# Nanobody substitutions at a helix and loop of a RidA family protein

## The starting design

The starting design is a 120-residue nanobody (VHH) modeled against a RidA family protein from Gammaproteobacteria. All structures here are computed, and every binding outcome is a prediction drawn from those models rather than a measurement.

Target sequence: MNKIWSPSTVPAPAANYHQCALIPAGSTRLHIAGQLGIDNEGMVAESAEEQIVLAWTNLRGVLQANQMDMEDLISVRLYLVDRNDMSDYQAAKLRLPFDVGGLPTTLLFVQGLFDERWKVEIEAEAAKLI

Starting nanobody sequence: QVQLQESGGGLVQAGGSLRLSCAASGSTSSIRSTGWYRQAPGKEREFVAGINRSGNTLYADSVKGRFTISRDNDTVYLQMNSLKPEDTAVYYCAAYAYGSSNPDIIEDYWGQGTQVTVSS

Co-folded model of the target and the binder:
């Protein structure tokens, strides 16, 4: 199992996340390109809340296609464009059938994503002992 | 199936307090999380606060430090202190529940709303 934790010897995390993931030797590693708020038909959801729910759902889909799931995540980078979407980000987390708190997470506000309709992009890494 | 009933709204002076309640009935064991939303006239509905089954809480920046969400059994509370006129809105409770046939699907259930009016 990966050890996800925050050392007491550094300043505490600023939110509900952990600062590191320690990965056992011999683990299979999975790099996950940025996931978007797009459905299986390629339609971009209208609200940031819906895009964030979809992006997490799509990320889980990539994990499952590789015989992994959310517990195998070791790192998440979440990119938002609009600071006003923070409430949508919080609301989206309530709607997921899995917990995303406590992961090593970096959240950034960027000037833009590749398409102007995209409000969120989530990239991640996972590791699992096979 | 989940049914939600909000209560505790009303008229209060700025600086005052109200406590909203959201009582859930039906298939309440399937509820993963509960949230409060609000909608003022002519504005979009916005997230206020949420609590999951583990007791972890989330707050919008506009209410952090003034509002506290909590749960006792099948009832979720929103304690609203230091109320401001801009908190005037209809407050909706929403429950997010695992699907009965597929737990990877989340179904949302909404109450009818309760009016909160804060006078200056």
């Amino acid at each position: 199992m990966n050890k996800i934790w925050s050392p007491s010897t550094v300043p505490a995390p600023a939110a509900n996340y952990h600062q590191c993931a320690l990965i056992p030797a011999g683990s299979t590693r999975l790099h996950i390109a940025g996931q978007l708020g797009i459905d299986n038909e390629g339609m971009v959801a209208e609200s940031a809340e819906e895009q964030i729910v979809l992006a997490w759902t799509n990320l889980r889909g990539v994990l499952q296609a590789n015989q992994m799931d959310m517990e195998d995540l070791i790192s998440v980078r979440l990119y938002l464009v609009d600071r006003n979407d923070m409430s949508d980000y919080q609301a989206a987390k309530l709607r997921l059938p899995f917990d995303v708190g406590g992961l090593p997470t970096t959240l950034l506000f960027v000037q833009g994503l590749f398409d102007e309709r995209w409000k969120v992009e989530i990239e991640a890494e996972a590791a699992k002992l096979i | 199936q989940v049914q939600l009933q909000e209560s505790g709204g009303g008229l209060v002076q700025a600086g005052g307090s109200l406590r909203l309640s959201c009582a859930a009935s039906g298939s309440t064991s399937s509820i993963r999380s509960t949230g409060w939303y609000r909608q003022a006239p002519g504005k979009e509905r916005e997230f206020v606060a949420g609590i999951n089954r583990s007791g972890n809480t989330l707050y919008a920046d506009s209410v952090k430090g003034r509002f506290t969400i909590s749960r006792d059994n099948d009832t979720v509370y929103l304690q609203m202190n230091s109320l401001k006129p801009e908190d005037t809105a209809v407050y909706y409770c929403a429950a997010y529940a695992y699907g009965s046939s597929n737990p990877d699907i989340i179904e949302d259930y909404w109450g009818q709303g309760t009016q909160v009016t804060v006078s200056s």

Residues are numbered sequentially along each chain, without an antibody numbering scheme. The nanobody sits over a target helix that includes S87 through R95, and over the loop that follows, L96 through D99.

Along the helix, framework Y37 rests on target A91, and framework F47 covers target S87, Q90, A91 and L94. L58 of CDR2 lies against target Q90, K93 and L94, and Y96 of CDR3 against target L94 and R95. S33 of CDR1 touches target L94 and hydrogen-bonds to its backbone.

At the loop, R32 of CDR1 runs along target L96, P97 and F98, hydrogen-bonds to the backbone of L96 and F98, and forms a salt bridge with D99. From CDR3, Y98 meets target P97, I106 lies over target R95, L96 and P97, and D104 pairs with target R60 on another helix.

Each mutant is built on, and compared with, the baseline, meaning the best design up to that point. Substitutions always refer to the nanobody.

## CDR3 and CDR1 at the end of the helix

Due to D104E, the predicted interaction is undermined. In the baseline, nanobody D104 forms the salt bridge with target R60, whereas the mutant cannot be placed on the target with confidence. Glutamate keeps the charge but adds a methylene group, which suggests that the reach of the acid matters as well as its sign. D104 is retained.

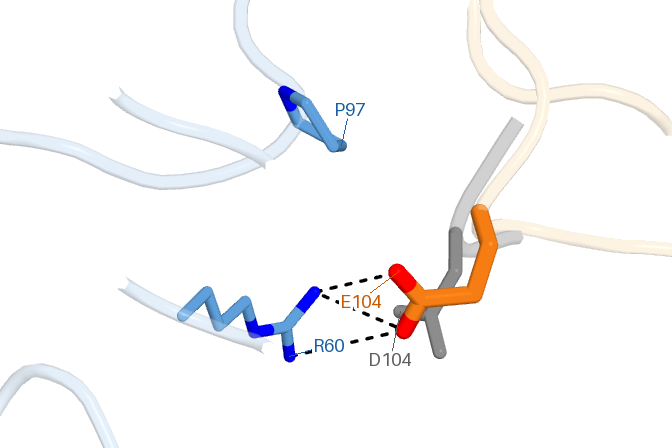
D104E is shown with target R60 and P97, with the old side chain in gray, the new one in orange and target residues in blue. Only one of the repeated predictions is pictured each time, with dashes for its possible hydrogen bonds; the description keeps to bonds found in a majority of the models.

One would expect the I106Y mutant to bind the target far more weakly than the baseline. Nanobody I106 fits against target R95, L96 and P97, where the helix gives way to the loop, and no reliable pose emerges with tyrosine. A long, rigid phenol probably cannot occupy a space suited to a compact aliphatic group. I106 stays.

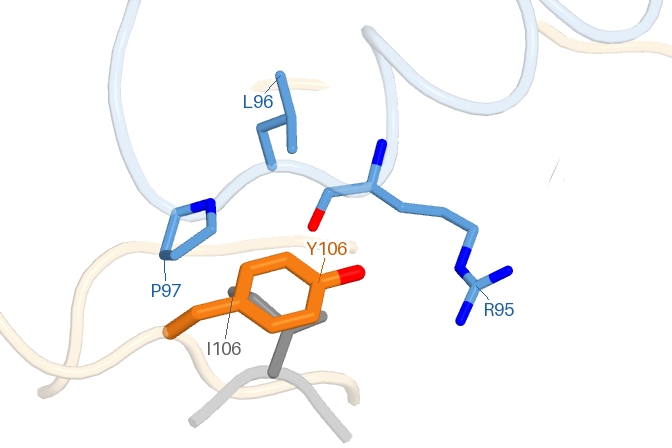
I106Y is shown with target R95, L96 and P97.

If we introduce Y96R, the models predict much looser binding. The nanobody's tyrosine ring lies against target L94 and R95, while the arginine mutant has no dependable binding geometry. Losing a flat packing surface and bringing a positive charge close to target R95 could both contribute. The substitution is discarded.

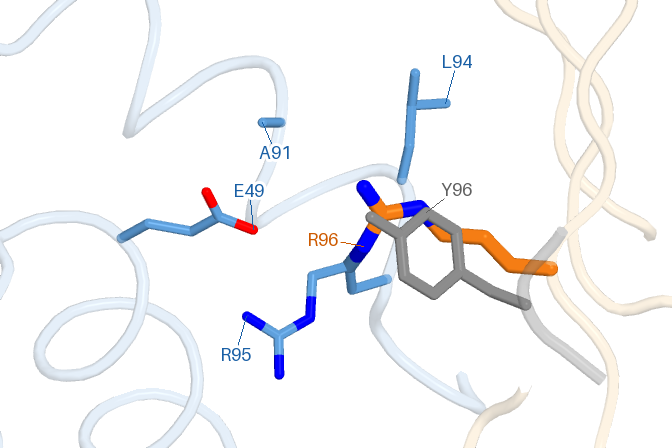
Y96R is shown with target E49, A91, L94 and R95.

For the R32Q mutant, predicted affinity is lower than for the baseline. Nanobody R32 combines backbone hydrogen bonds, packing along the target loop and the salt bridge to target D99. With glutamine, the placement of the nanobody becomes uncertain. This side chain can still donate hydrogen bonds, but it is shorter and neutral, so it presumably cannot do all of these jobs. R32 is kept.

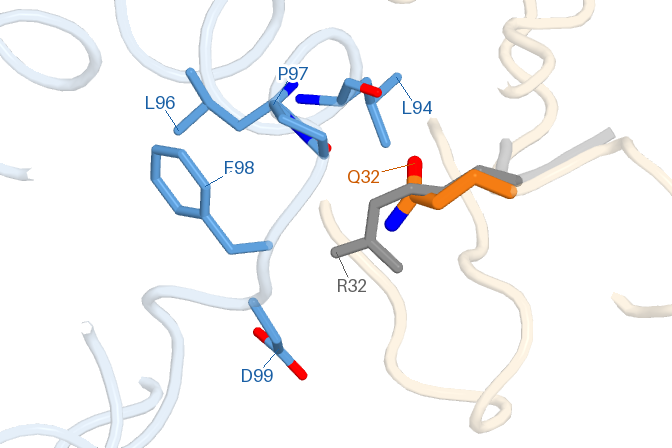
R32Q is shown with target L94, L96, P97, F98 and D99.

Y96F, when placed in the baseline, favorably shifts predicted binding. Nanobody F96 meets target L94 and R95 just as the tyrosine does, although framework Y37 loses its contact with target A91. The contacts alone do not explain the gain. One possibility is that the ring does the useful work, while the hydroxyl costs desolvation without finding a partner. Y96F enters the baseline.

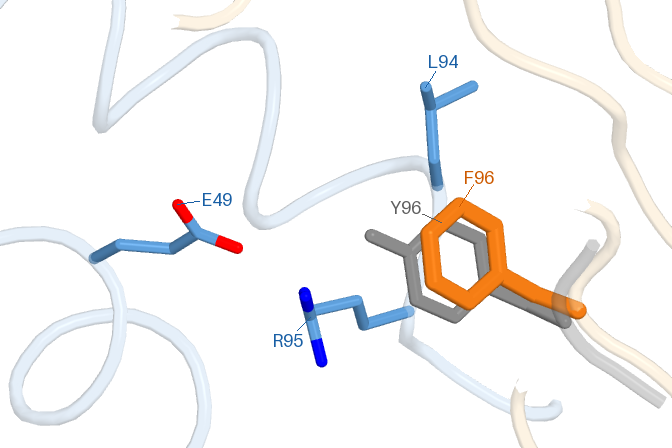
Y96F is shown with target E49, L94 and R95.

## The periphery and the target loop

The predicted effect of N56I+G99N on binding is favorable. Neither nanobody position, 56 in CDR2 or 99 in CDR3, makes a steady contact with the target before or after the change, so direct contacts offer no explanation. An influence on the conformation of the nanobody's loops is conceivable. Neither substitution is tested alone, so the credit belongs to the pair, and both are carried forward.

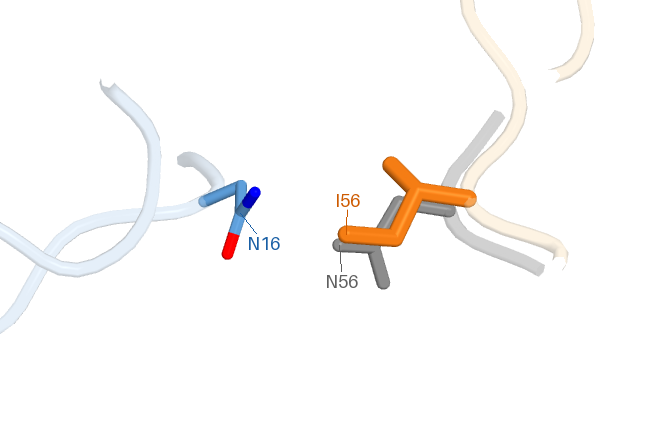
N56I is shown with target N16.

Due to R32Y, the modeled interaction is weakened. Nanobody Y32 lies against target R95, L96 and P97 and hydrogen-bonds to the backbone of R95, but it gives up arginine's bonds to the backbone of L96 and F98 and the salt bridge to D99. Elsewhere, nanobody Y98 gains a hydrogen bond to the backbone of target P97. However, nanobody D104 parts from target R60, F47 from target S87, and I106 from target R95. Together with R32Q, this suggests that the loop favors a long, cationic donor over a neutral one. R32 remains.

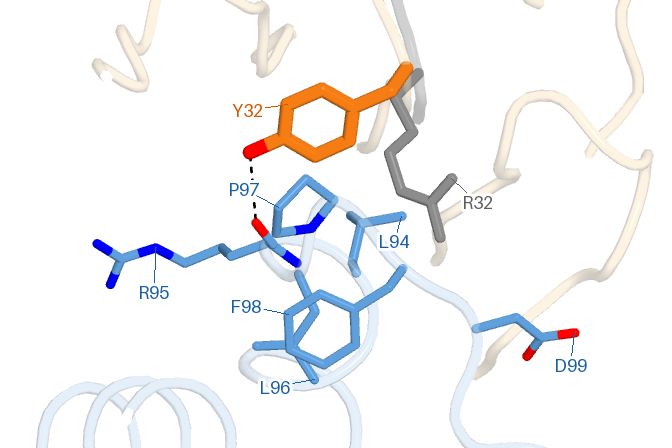
R32Y is shown with target L94, R95, L96, P97, F98 and D99.

## Around target L94 and P97

One would expect the G50K mutant to bind much more weakly than the baseline. Nanobody G50, in CDR2, only grazes target L94, and the lysine mutant yields no trustworthy pose. The lack of a side chain here probably leaves room for the helix, whereas lysine would push bulk and charge toward a hydrophobic residue. G50 is retained.

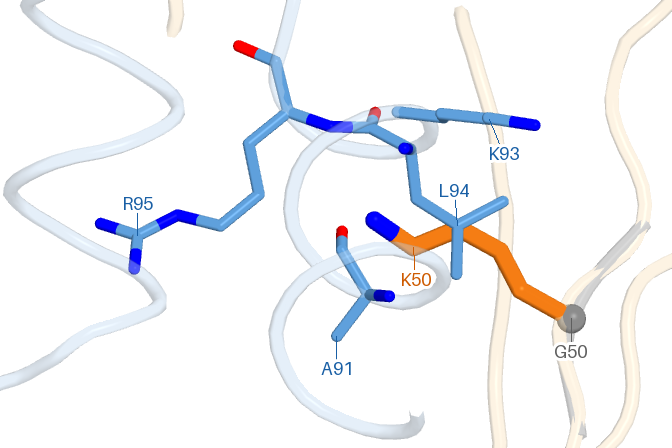
G50K, laid onto the baseline pose, is shown with target A91, K93, L94 and R95.

If we introduce Y59F+Y98L, predicted binding holds about steady. Nanobody position 59, in CDR2, brushes target Q90 with either ring, and L98 rests against target P97 as Y98 does. Nanobody R32 loses its hydrogen bond to the backbone of target F98. An aliphatic group appears able to cover the proline, although opposing effects of the two substitutions cannot be excluded. Neither is adopted.

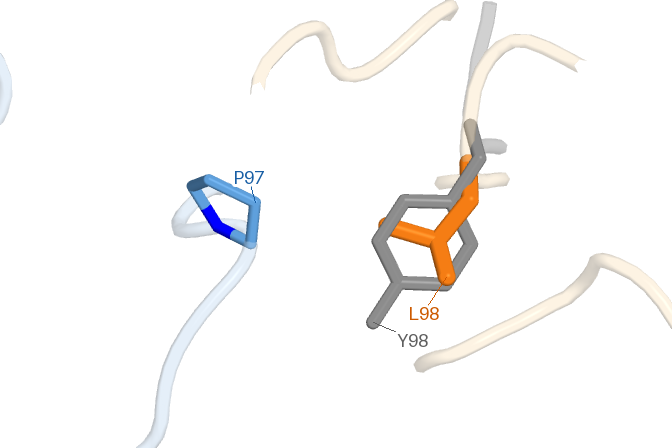
Y98L is shown with target P97.

For the S33R+N52R mutant, predicted affinity is far below that of the baseline. Nanobody S33 sits against target L94 and bonds to its backbone, while N52, in CDR2, has only a marginal contact with target D99. The double mutant finds no convincing placement. Two large cations may crowd the helix end, near target K93 and R95, but the loss cannot be assigned to either one. Both are dropped.

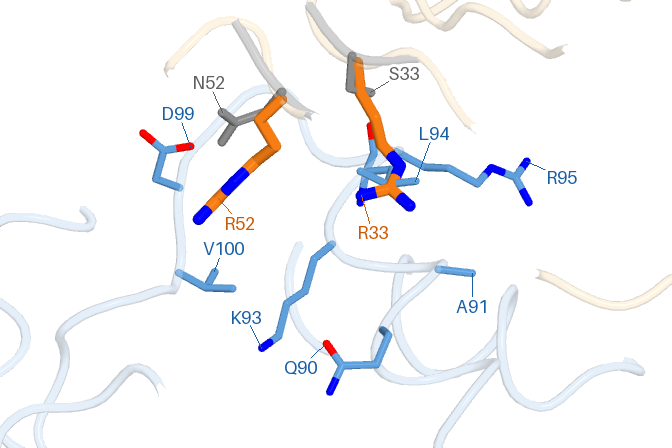
S33R+N52R, laid onto the baseline pose, is shown with target Q90, A91, K93, L94, R95, D99 and V100.

G35K, when placed in the baseline, shifts predicted binding very unfavorably. Like G50, nanobody G35 in CDR1 makes only glancing contact with target L94, and lysine again leaves the pose unresolved. A position with little contact can evidently still matter, probably because it supplies space for the target's side chain. G35 stays.

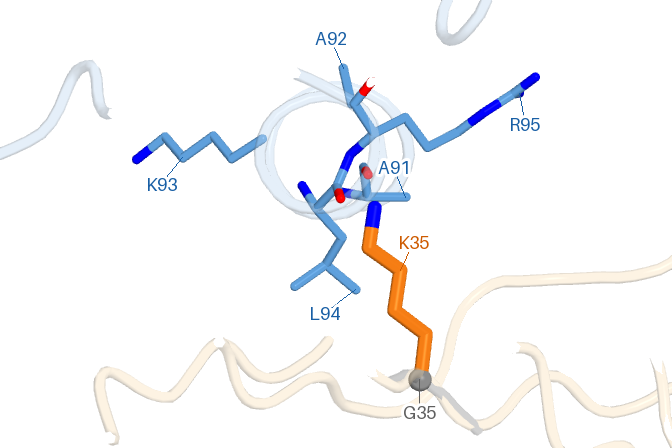
G35K, laid onto the baseline pose, is shown with target A91, A92, K93, L94 and R95.

The predicted effect of F96I on binding is strongly detrimental. Nanobody F96 spans target L94 and R95, and the isoleucine mutant cannot be positioned reliably. Hydrophobicity alone therefore seems insufficient. Since tyrosine and phenylalanine both support a pose, while arginine and isoleucine do not, this site appears to need a flat aromatic ring. F96 is kept.

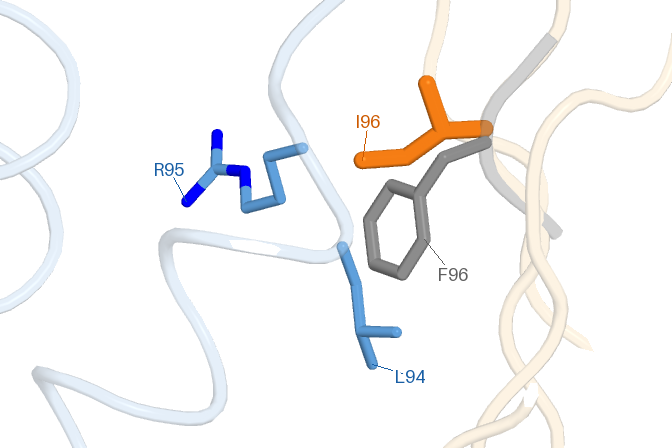
F96I, laid onto the baseline pose, is shown with target L94 and R95.

## CDR2 along the helix and the CDR3 rim

Due to L58S, the predicted interaction is undermined. Nanobody L58 reaches across target Q90, K93 and L94. Serine keeps contact with Q90 and adds a hydrogen bond to it, but no longer reaches the other two. The new bond apparently does not repay the lost nonpolar packing, and L58 remains.

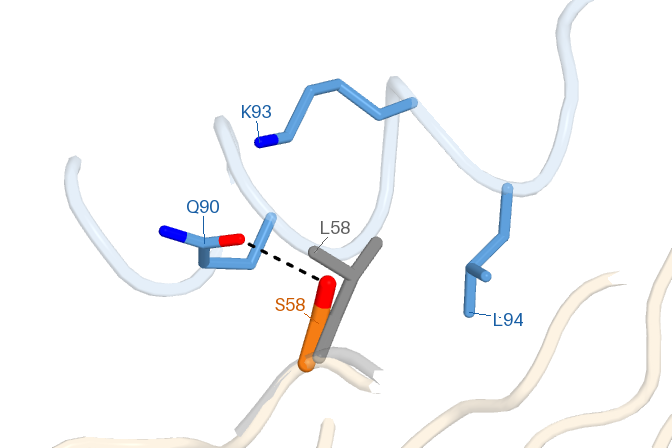
L58S is shown with target Q90, K93 and L94.

One would expect the L58M mutant to bind about as tightly as the baseline. Methionine preserves the contacts with target Q90, K93 and L94. Taken with serine, this suggests that the position needs a nonpolar side chain of sufficient length, with some freedom in shape. With no clear gain, the baseline keeps leucine.

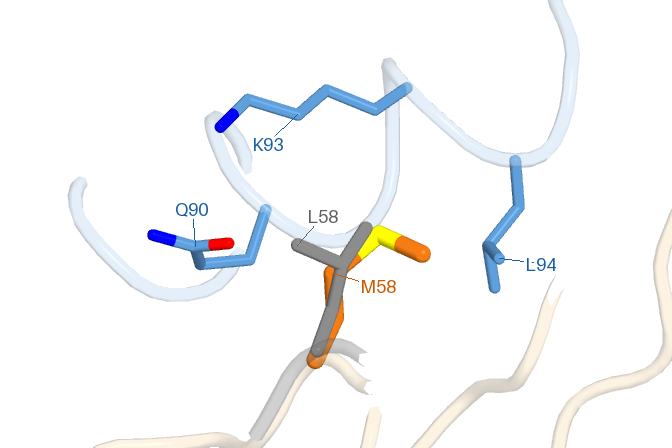
L58M is shown with target Q90, K93 and L94.

If we introduce N52F, the models predict tighter binding. Nanobody N52 scarcely reaches target D99, whereas F52 settles against target K93 and L94. The ring probably covers the leucine and the aliphatic part of the lysine, extending the patch that nanobody L58 already contacts. N52F joins the baseline.

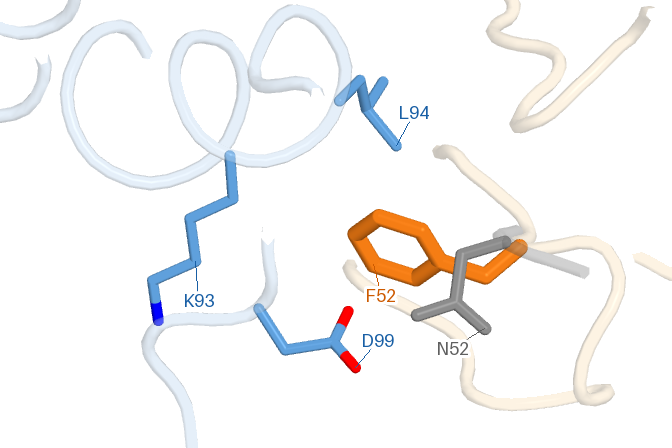
N52F is shown with target K93, L94 and D99.

For the P103R mutant, predicted affinity is similar to that of the baseline. Nanobody position 103, in CDR3, only skims target P97 as either proline or arginine. The new charge finds no target partner and presumably points into solvent. P103 is retained.

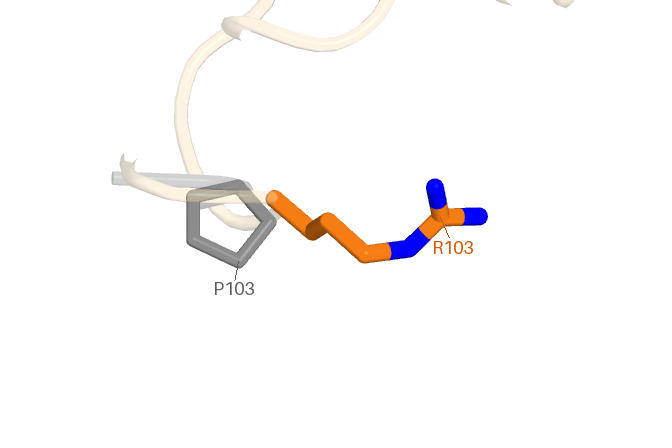
P103R is shown with no target residue close enough to be drawn.

## The final design

The best design overall carries N52F+N56I+Y96F+G99N. It is predicted to bind far better than the starting design, and its interface is modeled with confidence.

Final nanobody sequence: QVQLQESGGGLVQAGGSLRLSCAASGSTSSIRSTGWYRQAPGKEREFVAGIFRSGITLYADSVKGRFTISRDNDTVYLQMNSLKPEDTAVYYCAAFAYNSSNPDIIEDYWGQGTQVTVSS

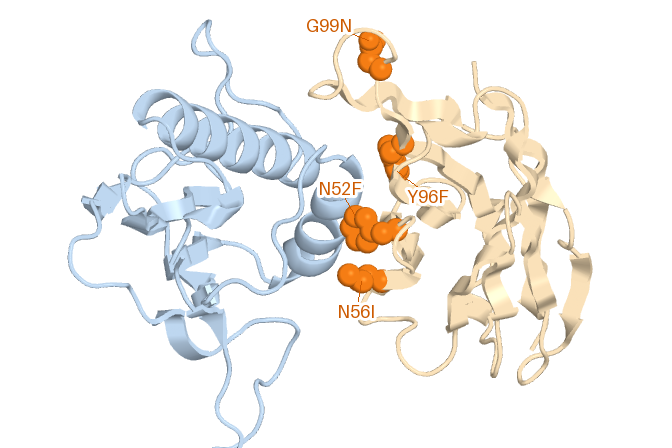
The whole final complex is shown with the target in pale blue, the nanobody in pale orange and side chains that differ from the start as orange spheres.

## What the target asks of a binder

The predictions favor nonpolar enclosure of target L94, which nanobody S33, F47, F52, L58 and F96 all contact. Phenylalanine is the preferred residue among those tried at 52 and 96, and leucine or methionine suits 58. The glycines at 35 and 50 appear to leave necessary room, and S33, with its backbone hydrogen bond, is best left in place.

Beyond the helix, the models favor arginine at nanobody position 32 for the target loop backbone and D99, a compact isoleucine at 106 against target R95 through P97, and aspartate at 104 for target R60. Nanobody positions 59, 98 and 103 seem more tolerant, while I56 and N99 are favored as a pair without steady target contact.

The predictions argue against lysine at 35 or 50, paired arginines at 33 and 52, a nonaromatic residue at 96 and a bulky ring at 106. They also disfavor neutralizing position 32, lengthening the acid at 104, and trading the packing at 58 for a small polar side chain.